Side-chain replacements in a nanobody against an ORF6C domain-containing protein

The target, an ORF6C domain-containing protein from Paenibacillus algorifonticola: MIAERDKLIAELRARVIIRSPEQKLIQRAGRERVKLLLGGRDSAIYRRFSRKYFSSMWNGYRDKFNVRSFRDTRESDFDNAVLWIGTWQARGPLRISAEQIELELKEHEE

The starting nanobody, numbered sequentially along its chain: DVQLVESGGGLVQPGGSLRLSCAASESIASWLLAAWYRQGPGEQRELVAVISRGGSSRYADSVKGRFTISRDNAKNMVYLLMSNLRPEDTAVYYCNRFFQGPWGQGTQVTVSS

Predicted complex (target, then binder):
Amino acid sequence: MIAERDKLIAELRARVIIRSPEQKLIQRAGRERVKLLLGGRDSAIYRRFSRKYFSSMWNGYRDKFNVRSFRDTRESDFDNAVLWIGTWQARGPLRISAEQIELELKEHEE
Amino acid sequence: DVQLVESGGGLVQPGGSLRLSCAASESIASWLLAAWYRQGPGEQRELVAVISRGGSSRYADSVKGRFTISRDNAKNMVYLLMSNLRPEDTAVYYCNRFFQGPWGQGTQVTVSS
């Protein structure tokens, strides 16, 4: 009886998710990470690739943290989640190089 | 709006050390996360280090073991102690409330012999 109650309590604690401030921080961090990687919201590269970048990043996030939404991130995972977003990089053919970003930025200086 | 002033950069030889400081115009005690970023020549801005309100810190692999982030809520300061500096650490360094609010001017770190 006591062991079964302790098991239930542990199961409930494993379900504790981040609260609204943390959810907003993760969402904003994801948006800003993709903007940084693609040279800013106004770049042609951002317009062309942002949907693929968001899809790839959030799919990777959901797989990494075993959640259906970043909003369901467990409190125990919060520190790892923010670091994961902050260091996230597209892989393979999706990755946009710094040279491509620099070229796009020069076109907008005119 | 929060204003951020980074300082402590400079020219240093490989293997040297620098301590960067970040002064914020508001109390940082409520910040869930504080972070340092850098942007090197021809590179995208990247996260270097992050520290939670409780003092837990994480680092990008490229700087792990060489850099230490800290925060002093009483002095309203965030710090980055950089040691064993390498030429590839050359960059403008920025502090931020982890992707929140405006960026400061940054502080230039140049590692060259």

Every structure here, and every gain, loss or tie, is computed rather than measured.

Round 1. What happens when the binder takes L32→I, S56→R and F98→W? In CDR1, L32 rests against target L25; in CDR2, S56 grazes target D79; in CDR3, F98 meets target A29 and V82.

Prediction: The variant ranks lower and the start remains the parent sequence. No reliable pose emerges, so contacts cannot explain the loss.

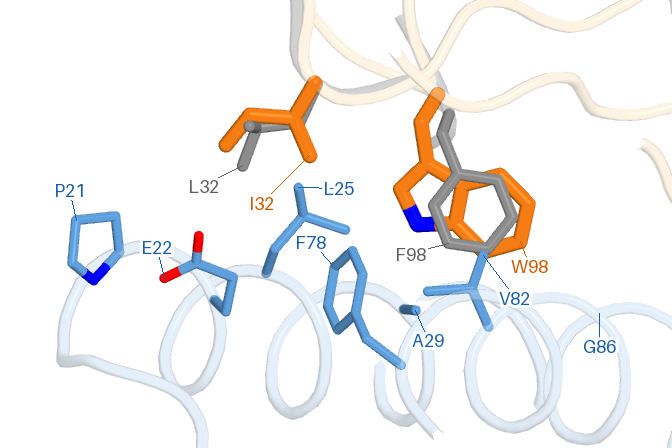
F98→W and L32→I near target L25, A29 and V82, with old side chains gray, new ones orange and target residues blue. These views use one predicted model apiece and draw its polar contacts as dashes; the discussion ignores those that don't recur across predictions.

Round 2. How do S56→N, S57→T and R58→N fare in CDR2? S56 grazes target D79, S57 has no lasting contact, and R58 hydrogen-bonds to target N80 while lying against L83.

Prediction: Predicted binding is much stronger, and this becomes the parent sequence. N58 keeps arginine's partners and adds a hydrogen bond to the target's D79 backbone, while positions 56 and 57 stay peripheral. Binder framework residues Q44, R45 and L47 gain hydrogen bonds too, suggesting better overall seating that no single replacement can claim.

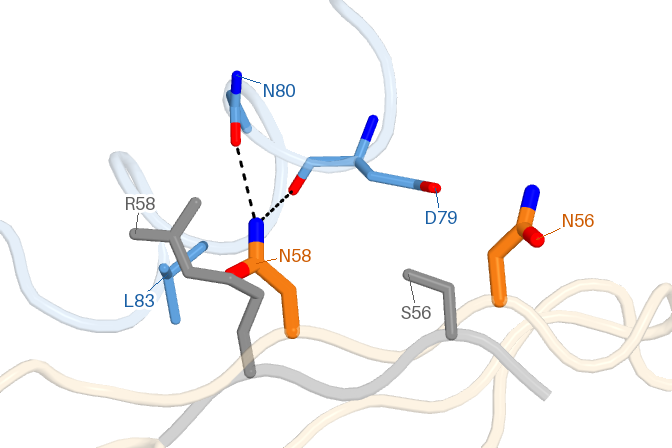
R58→N and S56→N beside target D79, N80 and L83.

Round 3. What follows from G54→L with F99→N? G54 in CDR2 has no steady partner, while F99 in CDR3 spreads over target A29, E32, R33, L36 and G86.

Prediction: The pair is predicted to weaken binding and is dropped. L54 finds no partner. N99 trades the ring's packing for a backbone hydrogen bond to target R28, and binder Q44 loses target L37. Either replacement could be responsible.

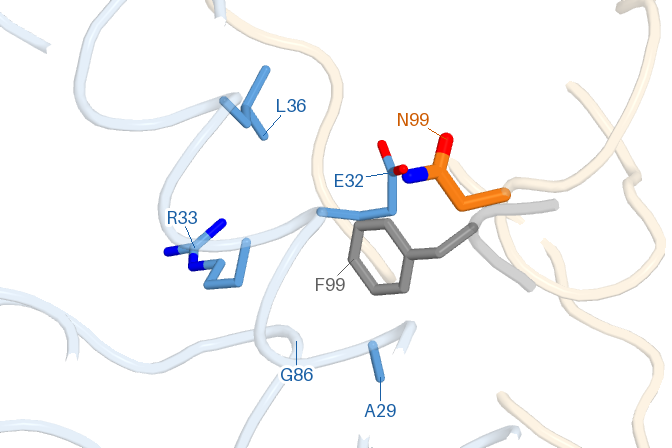
F99→N with target A29, E32, R33, L36 and G86.

Round 4. And G54→L with Q100→Y? G54 is free of the target, whereas Q100 in CDR3 lies along target R28 and hydrogen-bonds to it.

Prediction: This ranks lower, leaving the parent sequence unchanged. L54 again touches nothing steadily. Y100 leans on R28 without the hydrogen bond, and binder Q44, L47 and N58 lose hydrogen bonds too.

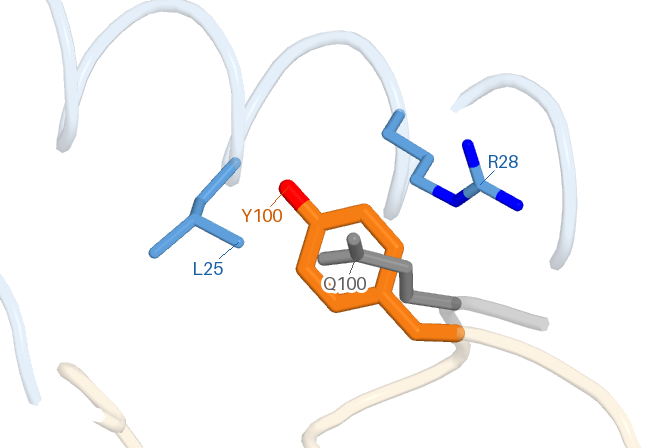
Q100→Y near target L25 and R28.

Round 5. What does Q100→Y do alone, replacing the glutamine that bonds to target R28?

Prediction: Predicted binding is much weaker, and the replacement is discarded. Tyrosine only brushes R28, the pose moves, and binder L33 loses target F78. In this setting a flexible amide probably suits the arginine better than a rigid ring.

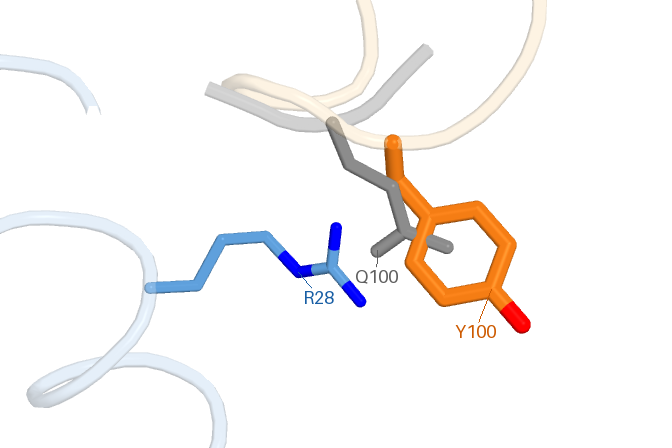
Q100→Y beside target R28.

Round 6. How does the binder respond to L33→V and F99→V? L33 in CDR1 sits against target L25, F78 and V82, and F99 covers A29, E32, R33, L36 and G86.

Prediction: The pair is predicted to strengthen binding and enters the parent sequence. V33 retains leucine's hydrophobic partners. V99 touches target R28 and A29, its backbone hydrogen-bonding to R28, and binder Q100 reaches target L25. Smaller side chains may let the loops settle closer. Binder Q44 loses target L37 here too, so that contact seems dispensable.

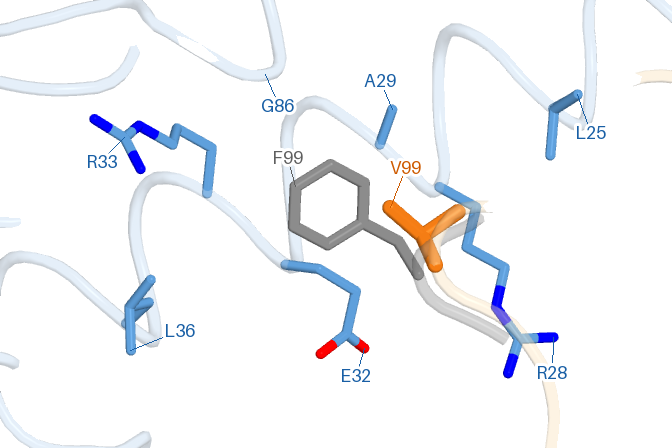
F99→V with target residues including R28, A29, E32 and L36.

Round 7. What comes of L32→I and S52→K? L32 contacts target P21, E22 and L25, and S52 in CDR2 hydrogen-bonds to target D79.

Prediction: The variant ranks lower and is set aside. I32 exchanges target E22 for F78. K52 also lies against F78, forming no salt bridge with D79. Losing serine's short-range hydrogen bond may contribute, as may binder V33 parting from target V82.

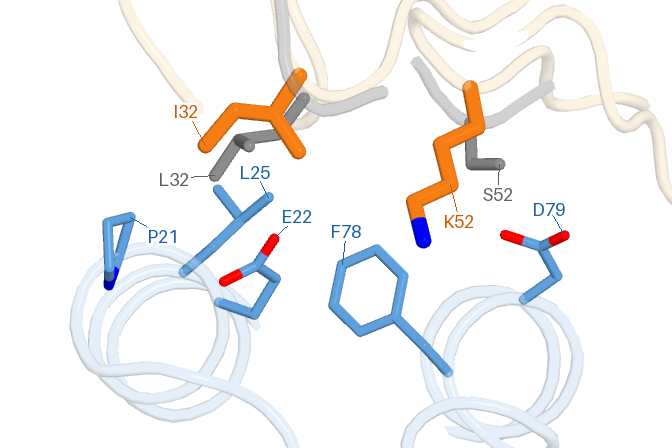
L32→I and S52→K near target P21, E22, L25, F78 and D79.

Round 8. What about S52→R, N58→G and F98→R? S52 bonds to target D79, N58 bonds to N80 and touches D79 and L83, and F98 covers target L25, A29 and V82.

Prediction: Predicted binding is far weaker, so the parent sequence stands. R52 forms salt bridges with target E22 and E75, but G58 loses the N80 bond and R98 brings positive charge close to target R28. Repulsion and lost contacts plausibly outweigh the new ion pairs.

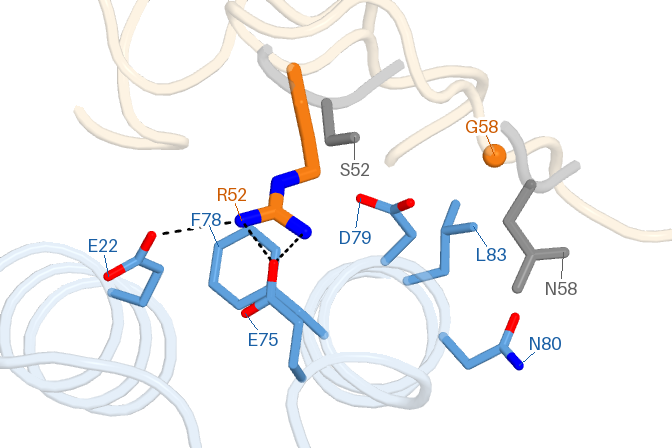
S52→R and N58→G with target E22, E75, D79, N80 and L83.

Round 9. Where do N56→D, Y59→K and Q100→N lead? In CDR2, N56 skims target D79 and Y59 skims L83, while Q100 rests on target L25 and R28.

Prediction: The set ranks lower and is not kept. K59 remains marginal, and the shorter N100 hydrogen-bonds to R28 but loses L25. D56 places a negative charge near target D79, a likely though unisolated cost.

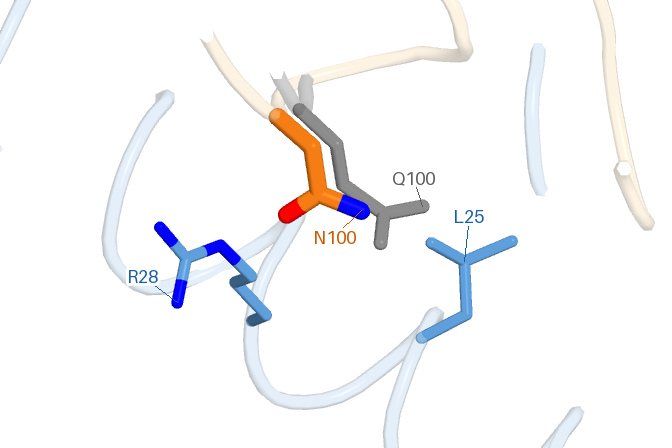
Q100→N beside target L25 and R28.

Round 10. What is the effect of V33→Y and N58→F? V33 nestles against target L25, F78 and V82, and N58 touches D79 and L83 while bonding to N80.

Prediction: These are predicted to weaken binding greatly and are rejected. The pose changes, with Y33 hydrogen-bonding to target D79 but leaving L25 and F78. F58 retains only L83, as its ring cannot replace the amide's hydrogen bond. Tyrosine may also be too bulky for valine's place.

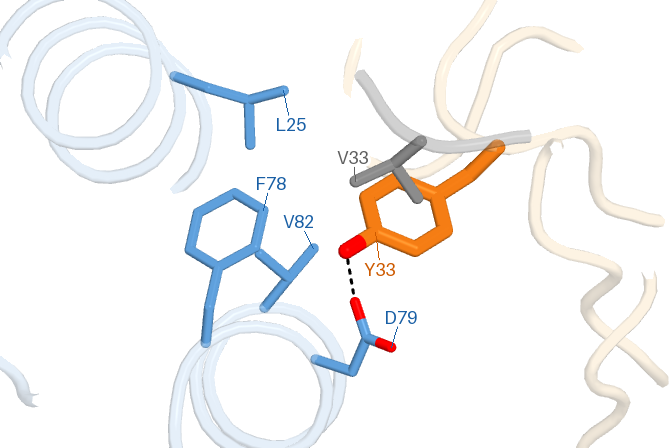
V33→Y with target L25, F78, D79 and V82.

Round 11. How do L32→D, N56→H and Y59→T compare? L32 lies on target P21, E22 and L25, while N56 and Y59 just graze D79 and L83, respectively.

Prediction: Predicted binding is weaker, and the parent sequence stays. H56 and T59 remain peripheral, and D32 hardly reaches P21 and L25. A short, charged side chain probably suits that largely nonpolar surface poorly.

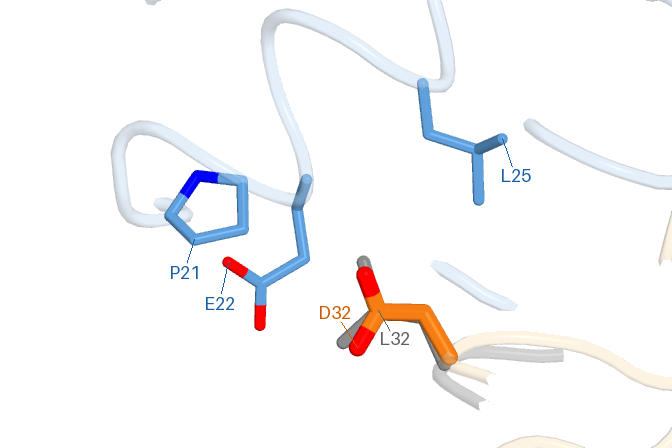
L32→D near target P21, E22 and L25.

Round 12. What do V33→W and Q100→E bring? V33 contacts target L25, F78 and V82, and Q100 contacts L25 and R28.

Prediction: The variant ranks far lower and is dropped. Without a dependable pose, crowding by tryptophan is only a guess, and any pairing of E100 with target R28 cannot be judged.

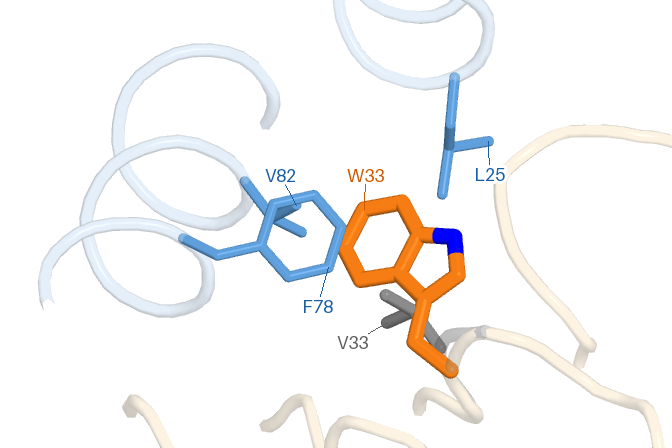
V33→W laid onto the earlier design's pose, with target L25, F78 and V82.

Round 13. What does F98→G do, removing the ring that covers target L25, A29 and V82?

Prediction: It ranks about level, and the parent sequence keeps F98. Glycine has no steady contact, and binder V33 loses target F78 and V82. However, binder L32 gains target F78, V50 gains D79, and Q100 hydrogen-bonds to R28. These adjustments may offset the missing ring.

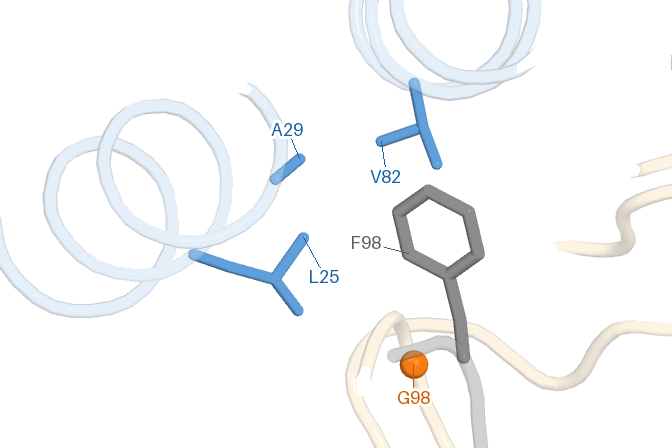
F98→G with target L25, A29 and V82.

Round 14. What results from N58→R, restoring the starting residue where asparagine touches target D79 and L83 and bonds to N80?

Prediction: Predicted binding is stronger, and R58 joins the parent sequence. Arginine keeps those contacts and also lies against N80. Its length and positive charge may suit the surface beside acidic D79, though no salt bridge appears. This cautions against crediting round 2's gain to N58.

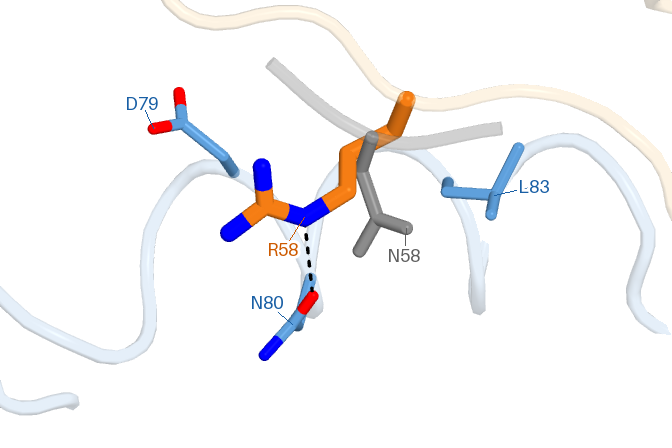
N58→R beside target D79, N80 and L83.

Round 15. How do V33→L, F98→G and Q100→Y fare together? V33 meets target L25, F78 and V82, F98 meets L25, A29 and V82, and Q100 meets L25 and R28.

Prediction: The combination ranks far lower and is discarded. L33 keeps valine's partners, G98 has none, and Y100 leaves target L25 to lie on R28 and E32. The pose moves and binder V99 loses its backbone bond to R28, suggesting a disturbed CDR3.

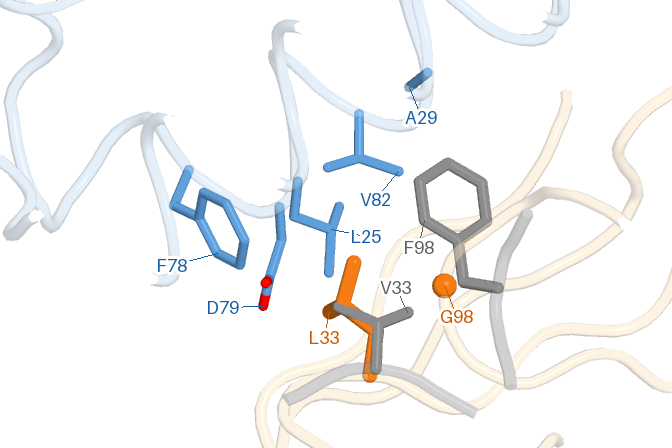
V33→L and F98→G near target L25, A29, F78 and V82.

Round 16. What if V33→L and Q100→Y are made with F98 intact? V33 touches target L25, F78 and V82, and Q100 touches L25 and R28.

Prediction: Predicted binding is again much weaker, so the parent sequence holds. L33 preserves the contacts, but Y100 loses L25, binder L32 loses target P21, and binder N56 loses a hydrogen bond to target D79. Round 5 makes tyrosine a suspect, though leucine may contribute.

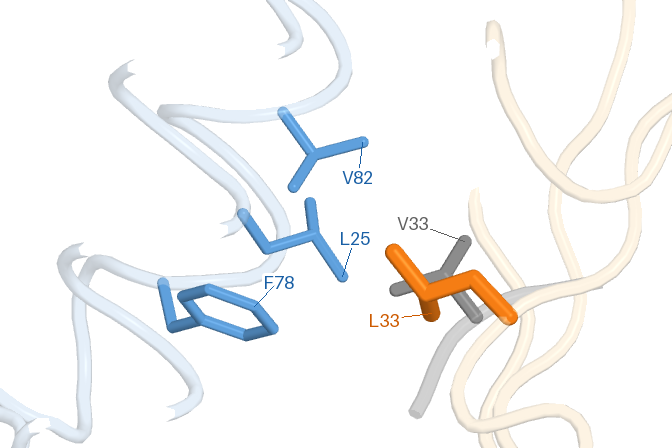
V33→L with target L25, F78 and V82.

Round 17. What happens with V99→N and Q100→Y? V99 touches target R28, A29 and E32 and bonds to R28 through its backbone, while Q100 lies on L25 and R28.

Prediction: Predicted binding is essentially unchanged, and the parent sequence is retained. N99 keeps the backbone bond and E32, while Y100 keeps only R28. The contacts do not explain why tyrosine is tolerated here, but its cost appears to depend on its neighbors.

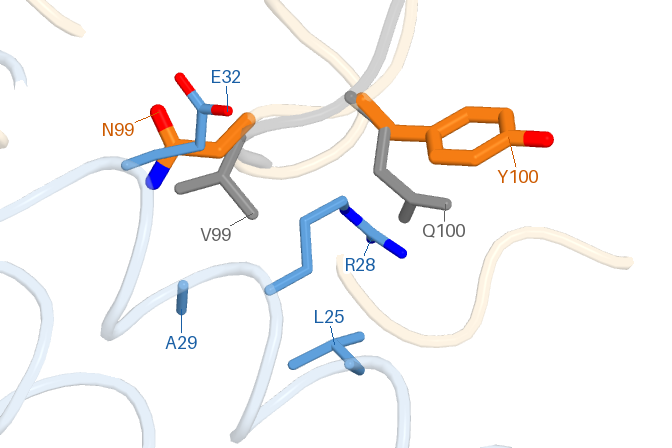
V99→N and Q100→Y near target L25, R28, A29 and E32.

The best design comes from round 14 and ranks far higher than the start, carrying L33→V, S56→N, S57→T and F99→V: DVQLVESGGGLVQPGGSLRLSCAASESIASWLVAAWYRQGPGEQRELVAVISRGGNTRYADSVKGRFTISRDNAKNMVYLLMSNLRPEDTAVYYCNRFVQGPWGQGTQVTVSS

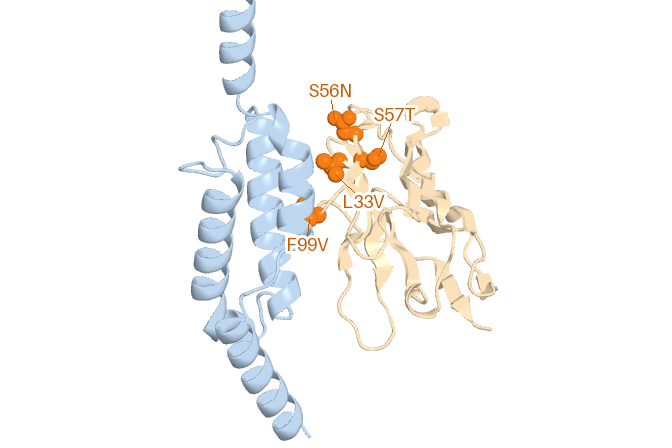
The whole final complex, with the target pale blue, the binder pale orange and side chains that differ from the start as orange spheres.

The predictions favor a binder that covers the nonpolar face of the target's helices with modest aliphatic side chains. Binder L32 meets target P21 and L25, V33 meets L25, F78 and V82, and V99 meets A29 while its backbone bonds to R28. Binder V50 and framework L47 extend the cover over target V82, L83, G86 and T87. F98 lies on this face too, although its ring proves dispensable in one setting.

Around the polar edges, the predictions favor arginine at binder 58 against target D79, N80 and L83, small neutral hydrogen-bonding residues at 52 and 56 near D79, and glutamine at 100 beside target R28. They generally disfavor tyrosine at 100. From combined replacements only, they also caution against large aromatics at 33, aspartate at 32, negative charge beside target D79 and positive charge beside target R28.